Side-chain swaps in a nanobody against quinol monooxygenase YgiN

The nanobody covered a surface of Bacteroidota YgiN formed by helices and neighbouring strands, where charged side chains lay among hydrophobic ones. All structures and binding effects were computed from a model of the interface, and none was measured.

Target sequence: MIQSKENIVITATYQVGEENLPVVLELLRQVQSLSVLESGCMYYQAHQTMENPGEIFLYEIYENEKALNQHRLSQHFQEIVVQQIVPLLQSRNVSILKPII

Starting nanobody: QVQLQESGGGLVQAGGSLRLSCAASGRTDILKIMGWFRQAPGKEREFVATINTSDGKTYYTDSVKGRFTISRDNAKNTVYLQMNSLKPDDTAVYYCAAGLEAGLDYSRLSGYDYWGQGTQVTVSS

This is the structural model for those sequences.
């Protein structure tokens, strides 16, 4: 999975109200299927906490900073994540991580 | 829900000045940082300057310190980049950017969520 110290790991936690959960999950499915097609995206998976369905956890790995930047400038990130998902969230927490080993 | 519109780009001779504007519309109250990046042909988009919307602190990349000034108007929805002593190396498309989180690295593209369409700045020798 991790192959280099240059790899960039993204974790994100979304809190989503019950009303918006079905549409956020569908939008995340679309983002995930487009993100895994990016040449620099090594892994992309949205998760739902088993006991708290309104809590979503994203785990993403990009080859390097350039690949992460290309993802965040992509049409599917801008038009789906930023313009459609983010307004439906109660909260978003994003961490940008470097592998230690 | 947030849109950013740049203006003020153009052609200028070396040593000249330009002032860029970035108007934000929509839910601008959620924006925690606003700033500028630039992209020269064949290069990566790079950080230029940013301002924290709550405390007004400003940050600049080293190559523009002393020449560029970022500011925000009293309405808090427009950010300006005053560019003085322009050099040919400043030629690029300049993008306005805004982020929802102030705690991320302001000098990285990944710290910003919203982007404008860009305005061309060309500095002739």
């Amino acid at each position: 999975m991790i192959q280099s110290k240059e790899n960039i790991v993204i974790t994100a936690t979304y809190q989503v109200g019950e009303e918006n959960l079905p549409v956020v999950l569908e939008l995340l499915r679309q983002v995930q299927s487009l993100s895994v097609l990016e040449s620099g995206c090594m892994y992309y998976q949205a998760h739902q906490t088993m006991e708290n369905p309104g809590e979503i956890f994203l785990y993403e790995i990009y080859e390097n900073e350039k690949a992460l930047n290309q993802h965040r400038l992509s049409q599917h990130f801008q038009e789906i994540v930023v313009q459609q998902i983010v307004p439906l969230l109660q909260s978003r927490n994003v961490s940008i991580l470097k592998p230690i080993i | 829900q947030v849109q950013l519109q740049e203006s003020g780009g153009g052609l200028v001779q070396a040593g000249g000045s330009l002032r860029l504007s970035c108007a934000a519309s929509g839910r601008t109250d959620i924006l925690k940082i606003m700033g500028w990046f630039r992209q020269a042909p064949g290069k990566e988009r790079e950080f230029v300057a940013t301002i924290n919307t709550s405390d007004g602190k400003t940050y600049y990349t080293d190559s523009v310190k002393g020449r560029f000034t970022i500011s925000r108007d009293n309405a808090k929805n427009t950010v300006y980049l005053q560019m003085n002593s322009l050099k040919p190396d400043d030629t690029a498309v300049y993008y306005c950017a805004a982020g929802l989180e102030a705690g991320l690295d302001y000098s990285r593209l990944s710290g910003y969520d919203y982007w404008g369409q860009g305005t061309q700045v060309t500095v002739s020798s």

Residues were numbered sequentially along each chain, without an antibody numbering scheme. At the start, the binder's CDR3 loop formed salt bridges with target E65, R72 and R92 and rested against L68, N69, L73 and V82. In the binder's framework, E44 paired with target K66, while R45 and W115 lay against target L73. Each trial made one swap in the baseline, the best design up to that point.

Trial 1 made the CDR3 swap E101D, and predicted binding strength was higher than for the starting design. The glutamate had formed a salt bridge with target R92, whereas the aspartate, one methylene shorter, held no stable contact. The contacts therefore did not explain the gain. E101D entered the baseline.

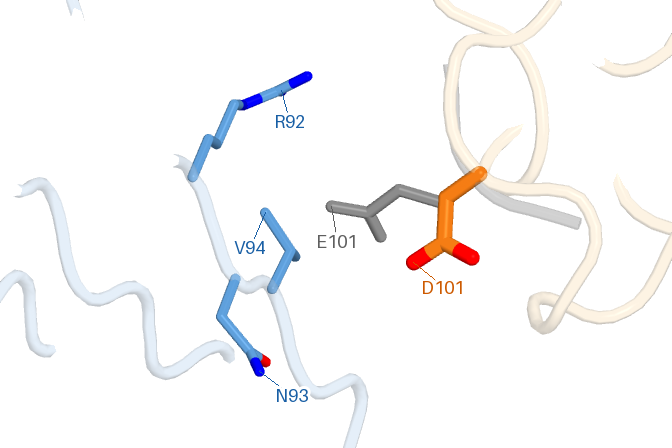
E101D beside target R92, N93 and V94, with the old side chain in gray, the new one in orange and target residues in blue. Each close-up shows one of several predicted models, with close polar atoms joined by dashes; the text goes by what most predictions agree on, which may be fewer bonds.

With S110K in trial 2, the binder was predicted to grip the target far worse. This CDR3 serine had sat against target L68, with a backbone hydrogen bond to R72. The lysine met L73 instead, and the binder moved, gaining contacts around target V86, L89 and R92 but losing the salt bridge from its R108 to target E65. A long, positive side chain probably fitted poorly beside the arginine.

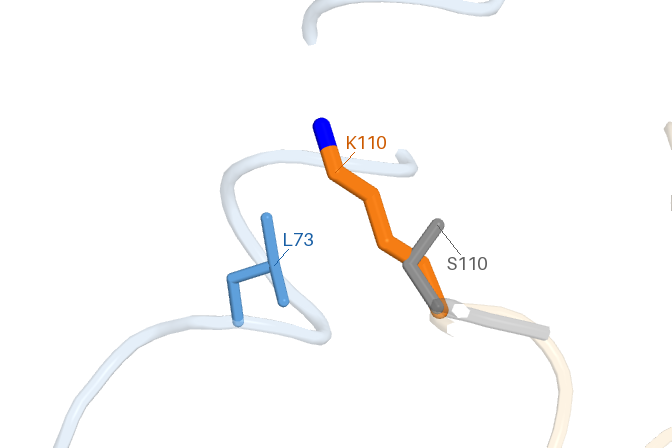
S110K and target L73, with the old binder superimposed on the new pose.

With Y112I in trial 3, the binder was expected to bind much less tightly. The CDR3 tyrosine had only grazed target R72, to which the isoleucine made a backbone hydrogen bond. Binder D101 and L104 gained contacts on the target strands, but framework V2 and R45 lost theirs with target Q83 and L73. The aromatic ring may have supported the loop's shape.

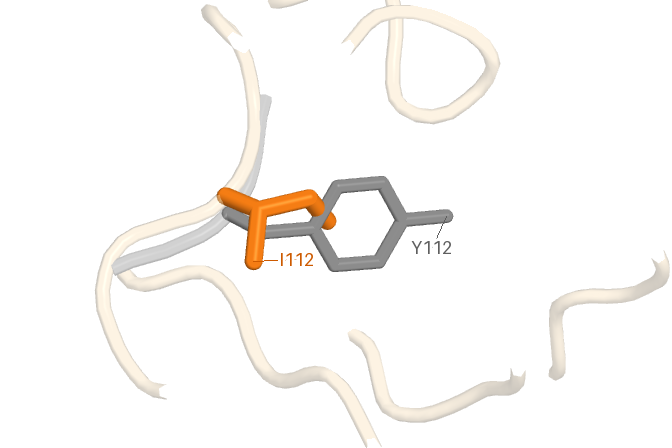
Y112I, with no target residue near enough to be drawn.

Trial 4 tested S110Q, and the modelled hold on the target loosened sharply. The glutamine kept the serine's contact with target L68 and its backbone bond to R72, and also pressed against R72 and I96. The added contact did not help, perhaps because a bulky polar group was costly to bury there.

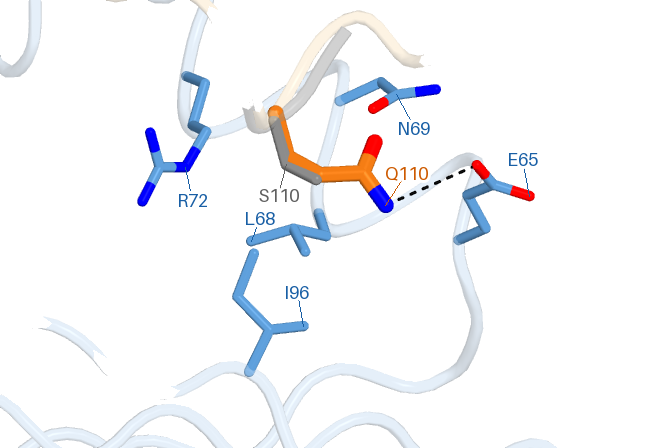
S110Q among target E65, L68, N69, R72 and I96.

In trial 5, predicted binding strength for the L104E variant was far lower than for the baseline. The CDR3 leucine had only brushed target V94, yet with glutamate the complex could not be placed reliably. A charge was plausibly ill suited to this hydrophobic part of the strand, although no dependable structure supported that reading.

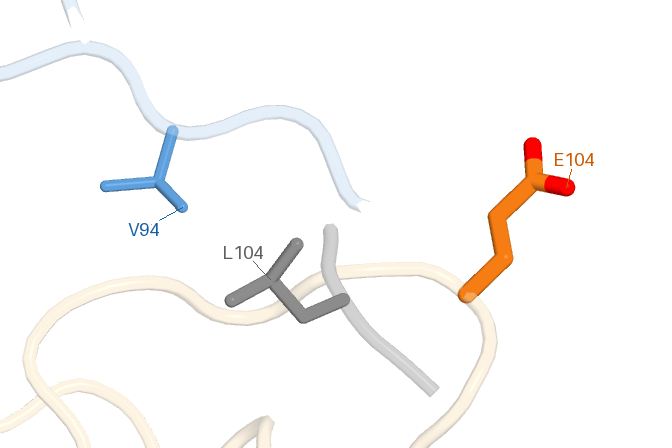
L104E near target V94, with the variant superimposed on the earlier design's pose.

With Y106G in trial 6, the binder gripped the target better in the prediction. Neither residue at this CDR3 position made lasting contact with the target. Elsewhere, binder D101 formed a salt bridge with target R92 and binder L104 settled against V94 and I96, while binder V2 lost its backbone bond to Q83. Glycine's flexibility may have let the loop lie closer to the strands. The baseline now carried E101D and Y106G.

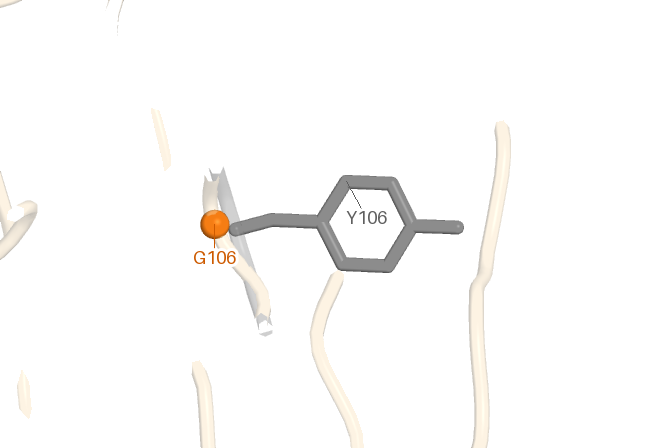
Y106G, with no target residue within drawing range.

With D113S in trial 7, the binder was expected to bind far less tightly. This CDR3 aspartate had formed salt bridges with target R72 and R92 and a backbone hydrogen bond to Q78, whereas the serine only lay against V82. The binder slid into a new pose and lost the pairing of its E44 with target K66. A neutral hydroxyl apparently could not replace a negative charge between two arginines.

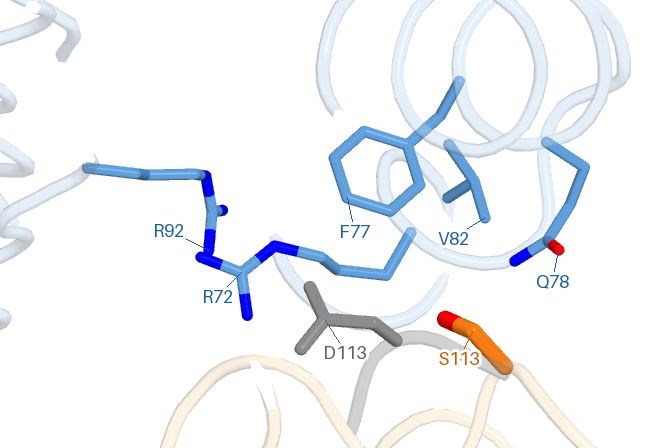
D113S with target R72, F77, Q78, V82 and R92.

Trial 8 introduced D101A, which greatly loosened the predicted hold. In this baseline the aspartate paired with target R92 and touched V94. The alanine did neither, and binder L104 also left V94. The acidic group seemed to help keep this stretch of the loop against the strand.

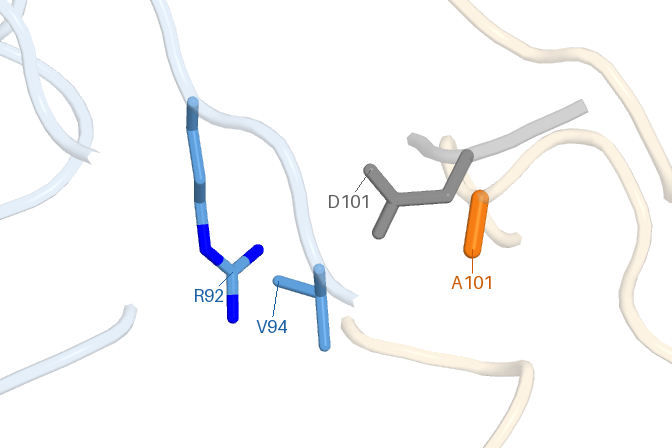
D101A next to target R92 and V94.

In trial 9, computed binding strength for the D113K variant fell far below the baseline's. Lysine put a positive charge where aspartate had bridged target R72 and R92, and no trustworthy pose emerged. Repulsion was a likely contributor, though the serine result suggested that losing the acid was costly in itself.

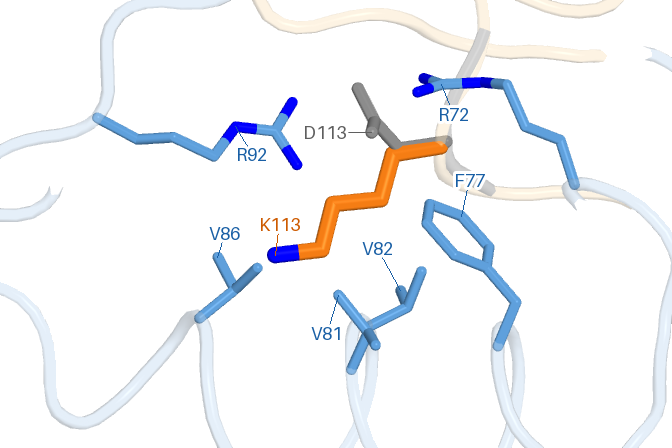
D113K near target R72, F77, V81, V82, V86 and R92, with the variant overlaid on the earlier design's pose.

With D101W in trial 10, the modelled grip was much worse. The tryptophan only skimmed target R92, in place of the aspartate's salt bridge. Binder L104 again left target V94, and binder D113 lost its salt bridge with R72. Neither a small nor a large uncharged residue had stood in for the acid.

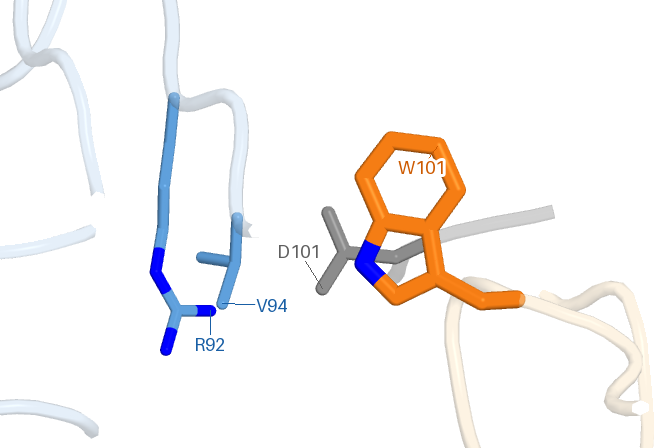
D101W alongside target R92 and V94.

With S110A in trial 11, the binder was expected to bind more tightly. The alanine preserved the serine's contact with target L68 and its backbone bond to R72, and now also rested against R72. A methyl group probably suited this close, partly hydrophobic spot better than a hydroxyl or the longer lysine and glutamine. S110A joined E101D and Y106G in the baseline.

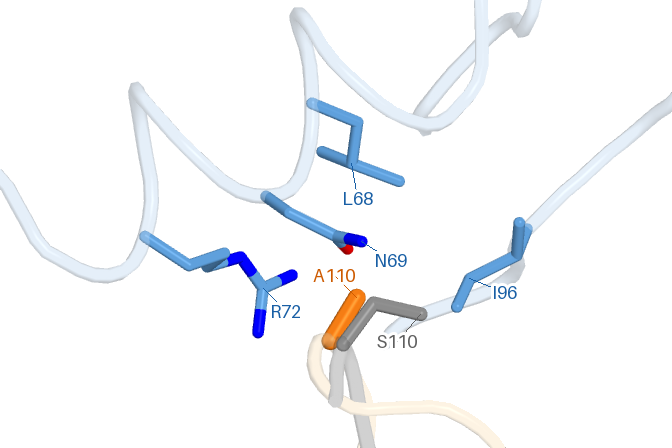
S110A among target L68, N69, R72 and I96.

Trial 12 made the CDR3 swap L100E, and the predicted hold loosened. The leucine had lightly touched target V86 and R92, while the glutamate grazed only V86 and formed no salt bridge. Binder D101 lost its pairing with R92, and binder L104 its contact with V94, suggesting that a second adjacent acid unsettled the loop.

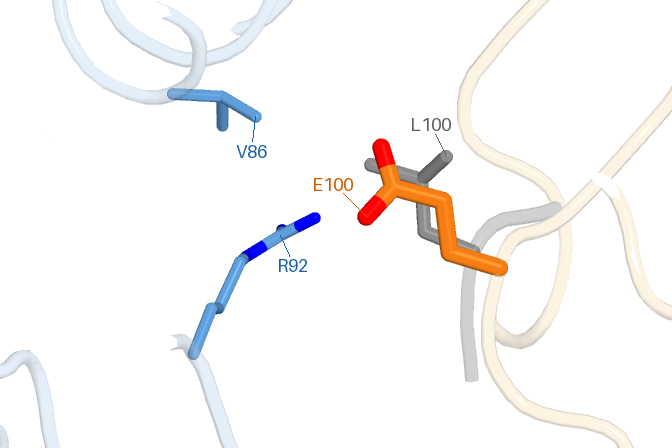
L100E near target V86 and R92.

In trial 13, predicted binding strength for the A110D variant was far below that of the baseline. The aspartate kept the backbone bond to target R72 and hydrogen-bonded to N69, but exchanged contact with L68 for N69 and L73. The binder shifted, and its E44 and R45 left target K66 and L73. Position 110 thus appeared to need a small, uncharged residue, even beside an arginine.

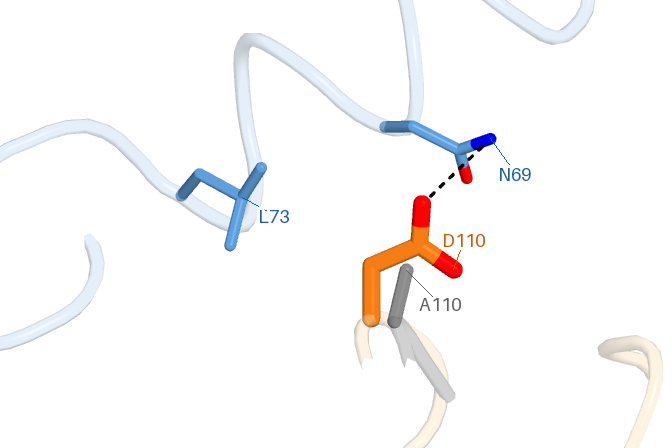
A110D with target N69 and L73, the old binder overlaid on the new pose.

With Y114V in trial 14, the binder was predicted to grip the target less well. The CDR3 tyrosine had lain against target V82, which the valine hardly reached. The shorter side chain presumably covered too little of this hydrophobic patch.

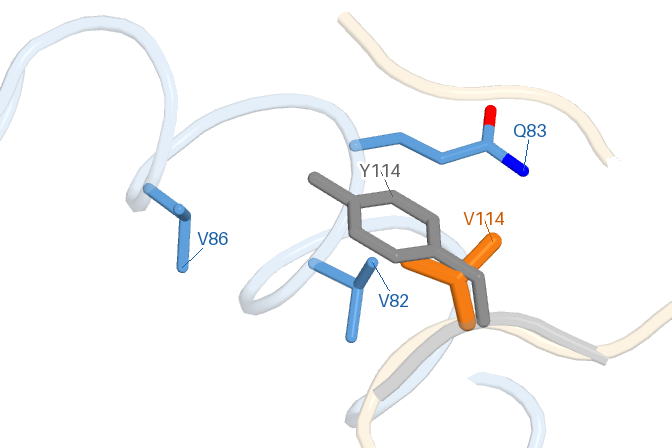
Y114V beside target V82, Q83 and V86.

With L109W in trial 15, the binder was expected to bind much less tightly. The CDR3 leucine had fitted against target N69 and L73, and the tryptophan kept only L73. Binder E44 and R45 lost close contact with target K66 and L73, and binder D113 lost its backbone bond to Q78. The large ring may have pushed the binder off the helix.

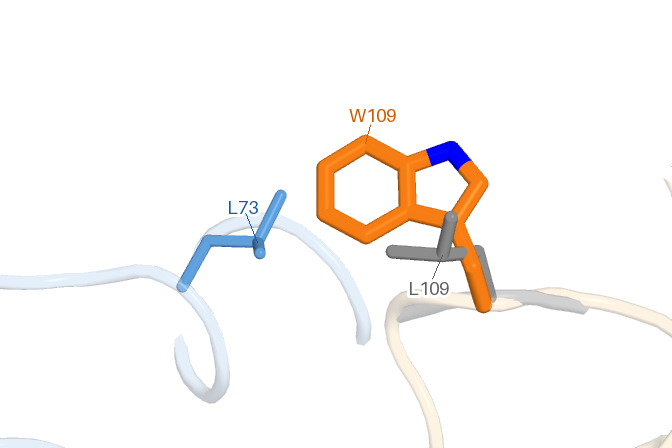
L109W and target L73, with the old binder superimposed on the new pose.

Trial 16 tested L109Y, and the computed hold loosened markedly. The tyrosine lost target N69 and scarcely met L73. The binder repositioned, gaining a salt bridge from its D101 to target R72 but losing the framework contacts of E44 and R45. Like tryptophan, tyrosine seemed too bulky for the space that leucine filled.

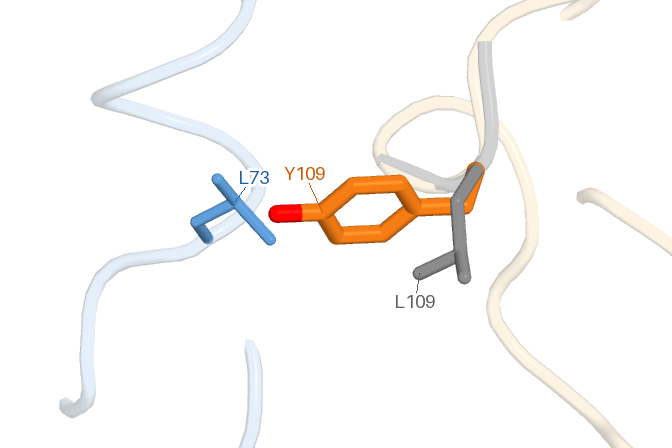
L109Y and target L73, with the old binder overlaid on the new pose.

The best design overall carried E101D, Y106G and S110A. It was predicted to bind far more strongly than the starting nanobody, and its interface was modelled with confidence.

Final nanobody: QVQLQESGGGLVQAGGSLRLSCAASGRTDILKIMGWFRQAPGKEREFVATINTSDGKTYYTDSVKGRFTISRDNAKNTVYLQMNSLKPDDTAVYYCAAGLDAGLDGSRLAGYDYWGQGTQVTVSS

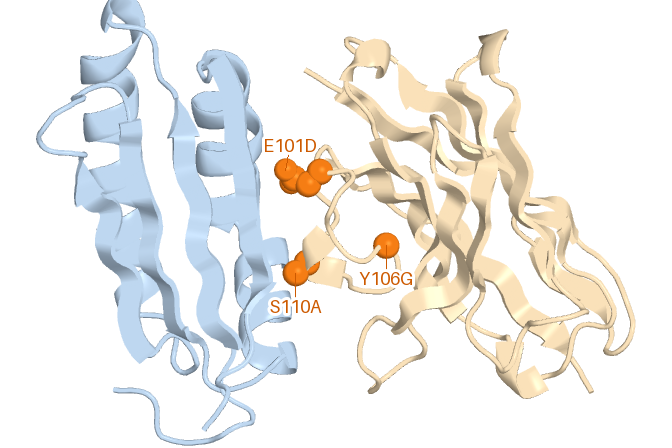
The whole final complex, with the target in pale blue, the binder in pale orange and the side chains that differ from the start as orange spheres.

Against this target, the predictions favored aspartates at binder positions 101 and 113, facing the basic patch of target R92 and R72. They favored leucine at 109 against target N69 and L73, alanine at 110 against L68 and R72, leucine at 104 over V94 and I96, and tyrosine at 114 over V82. Glycine at 106, tyrosine at 112 and leucine at 100 were preferred despite little or no direct contact. The salt bridges from binder E44 and R108 to target K66 and E65, and the contacts of binder R45 and W115 with target L73, also carried the modelled interface, although those positions were never swapped. The predictions argued against removing either acid, adding one at 100 or 104, placing long or charged residues at 110, putting aromatic rings at 109, and replacing the tyrosines at 112 and 114 with smaller branched side chains.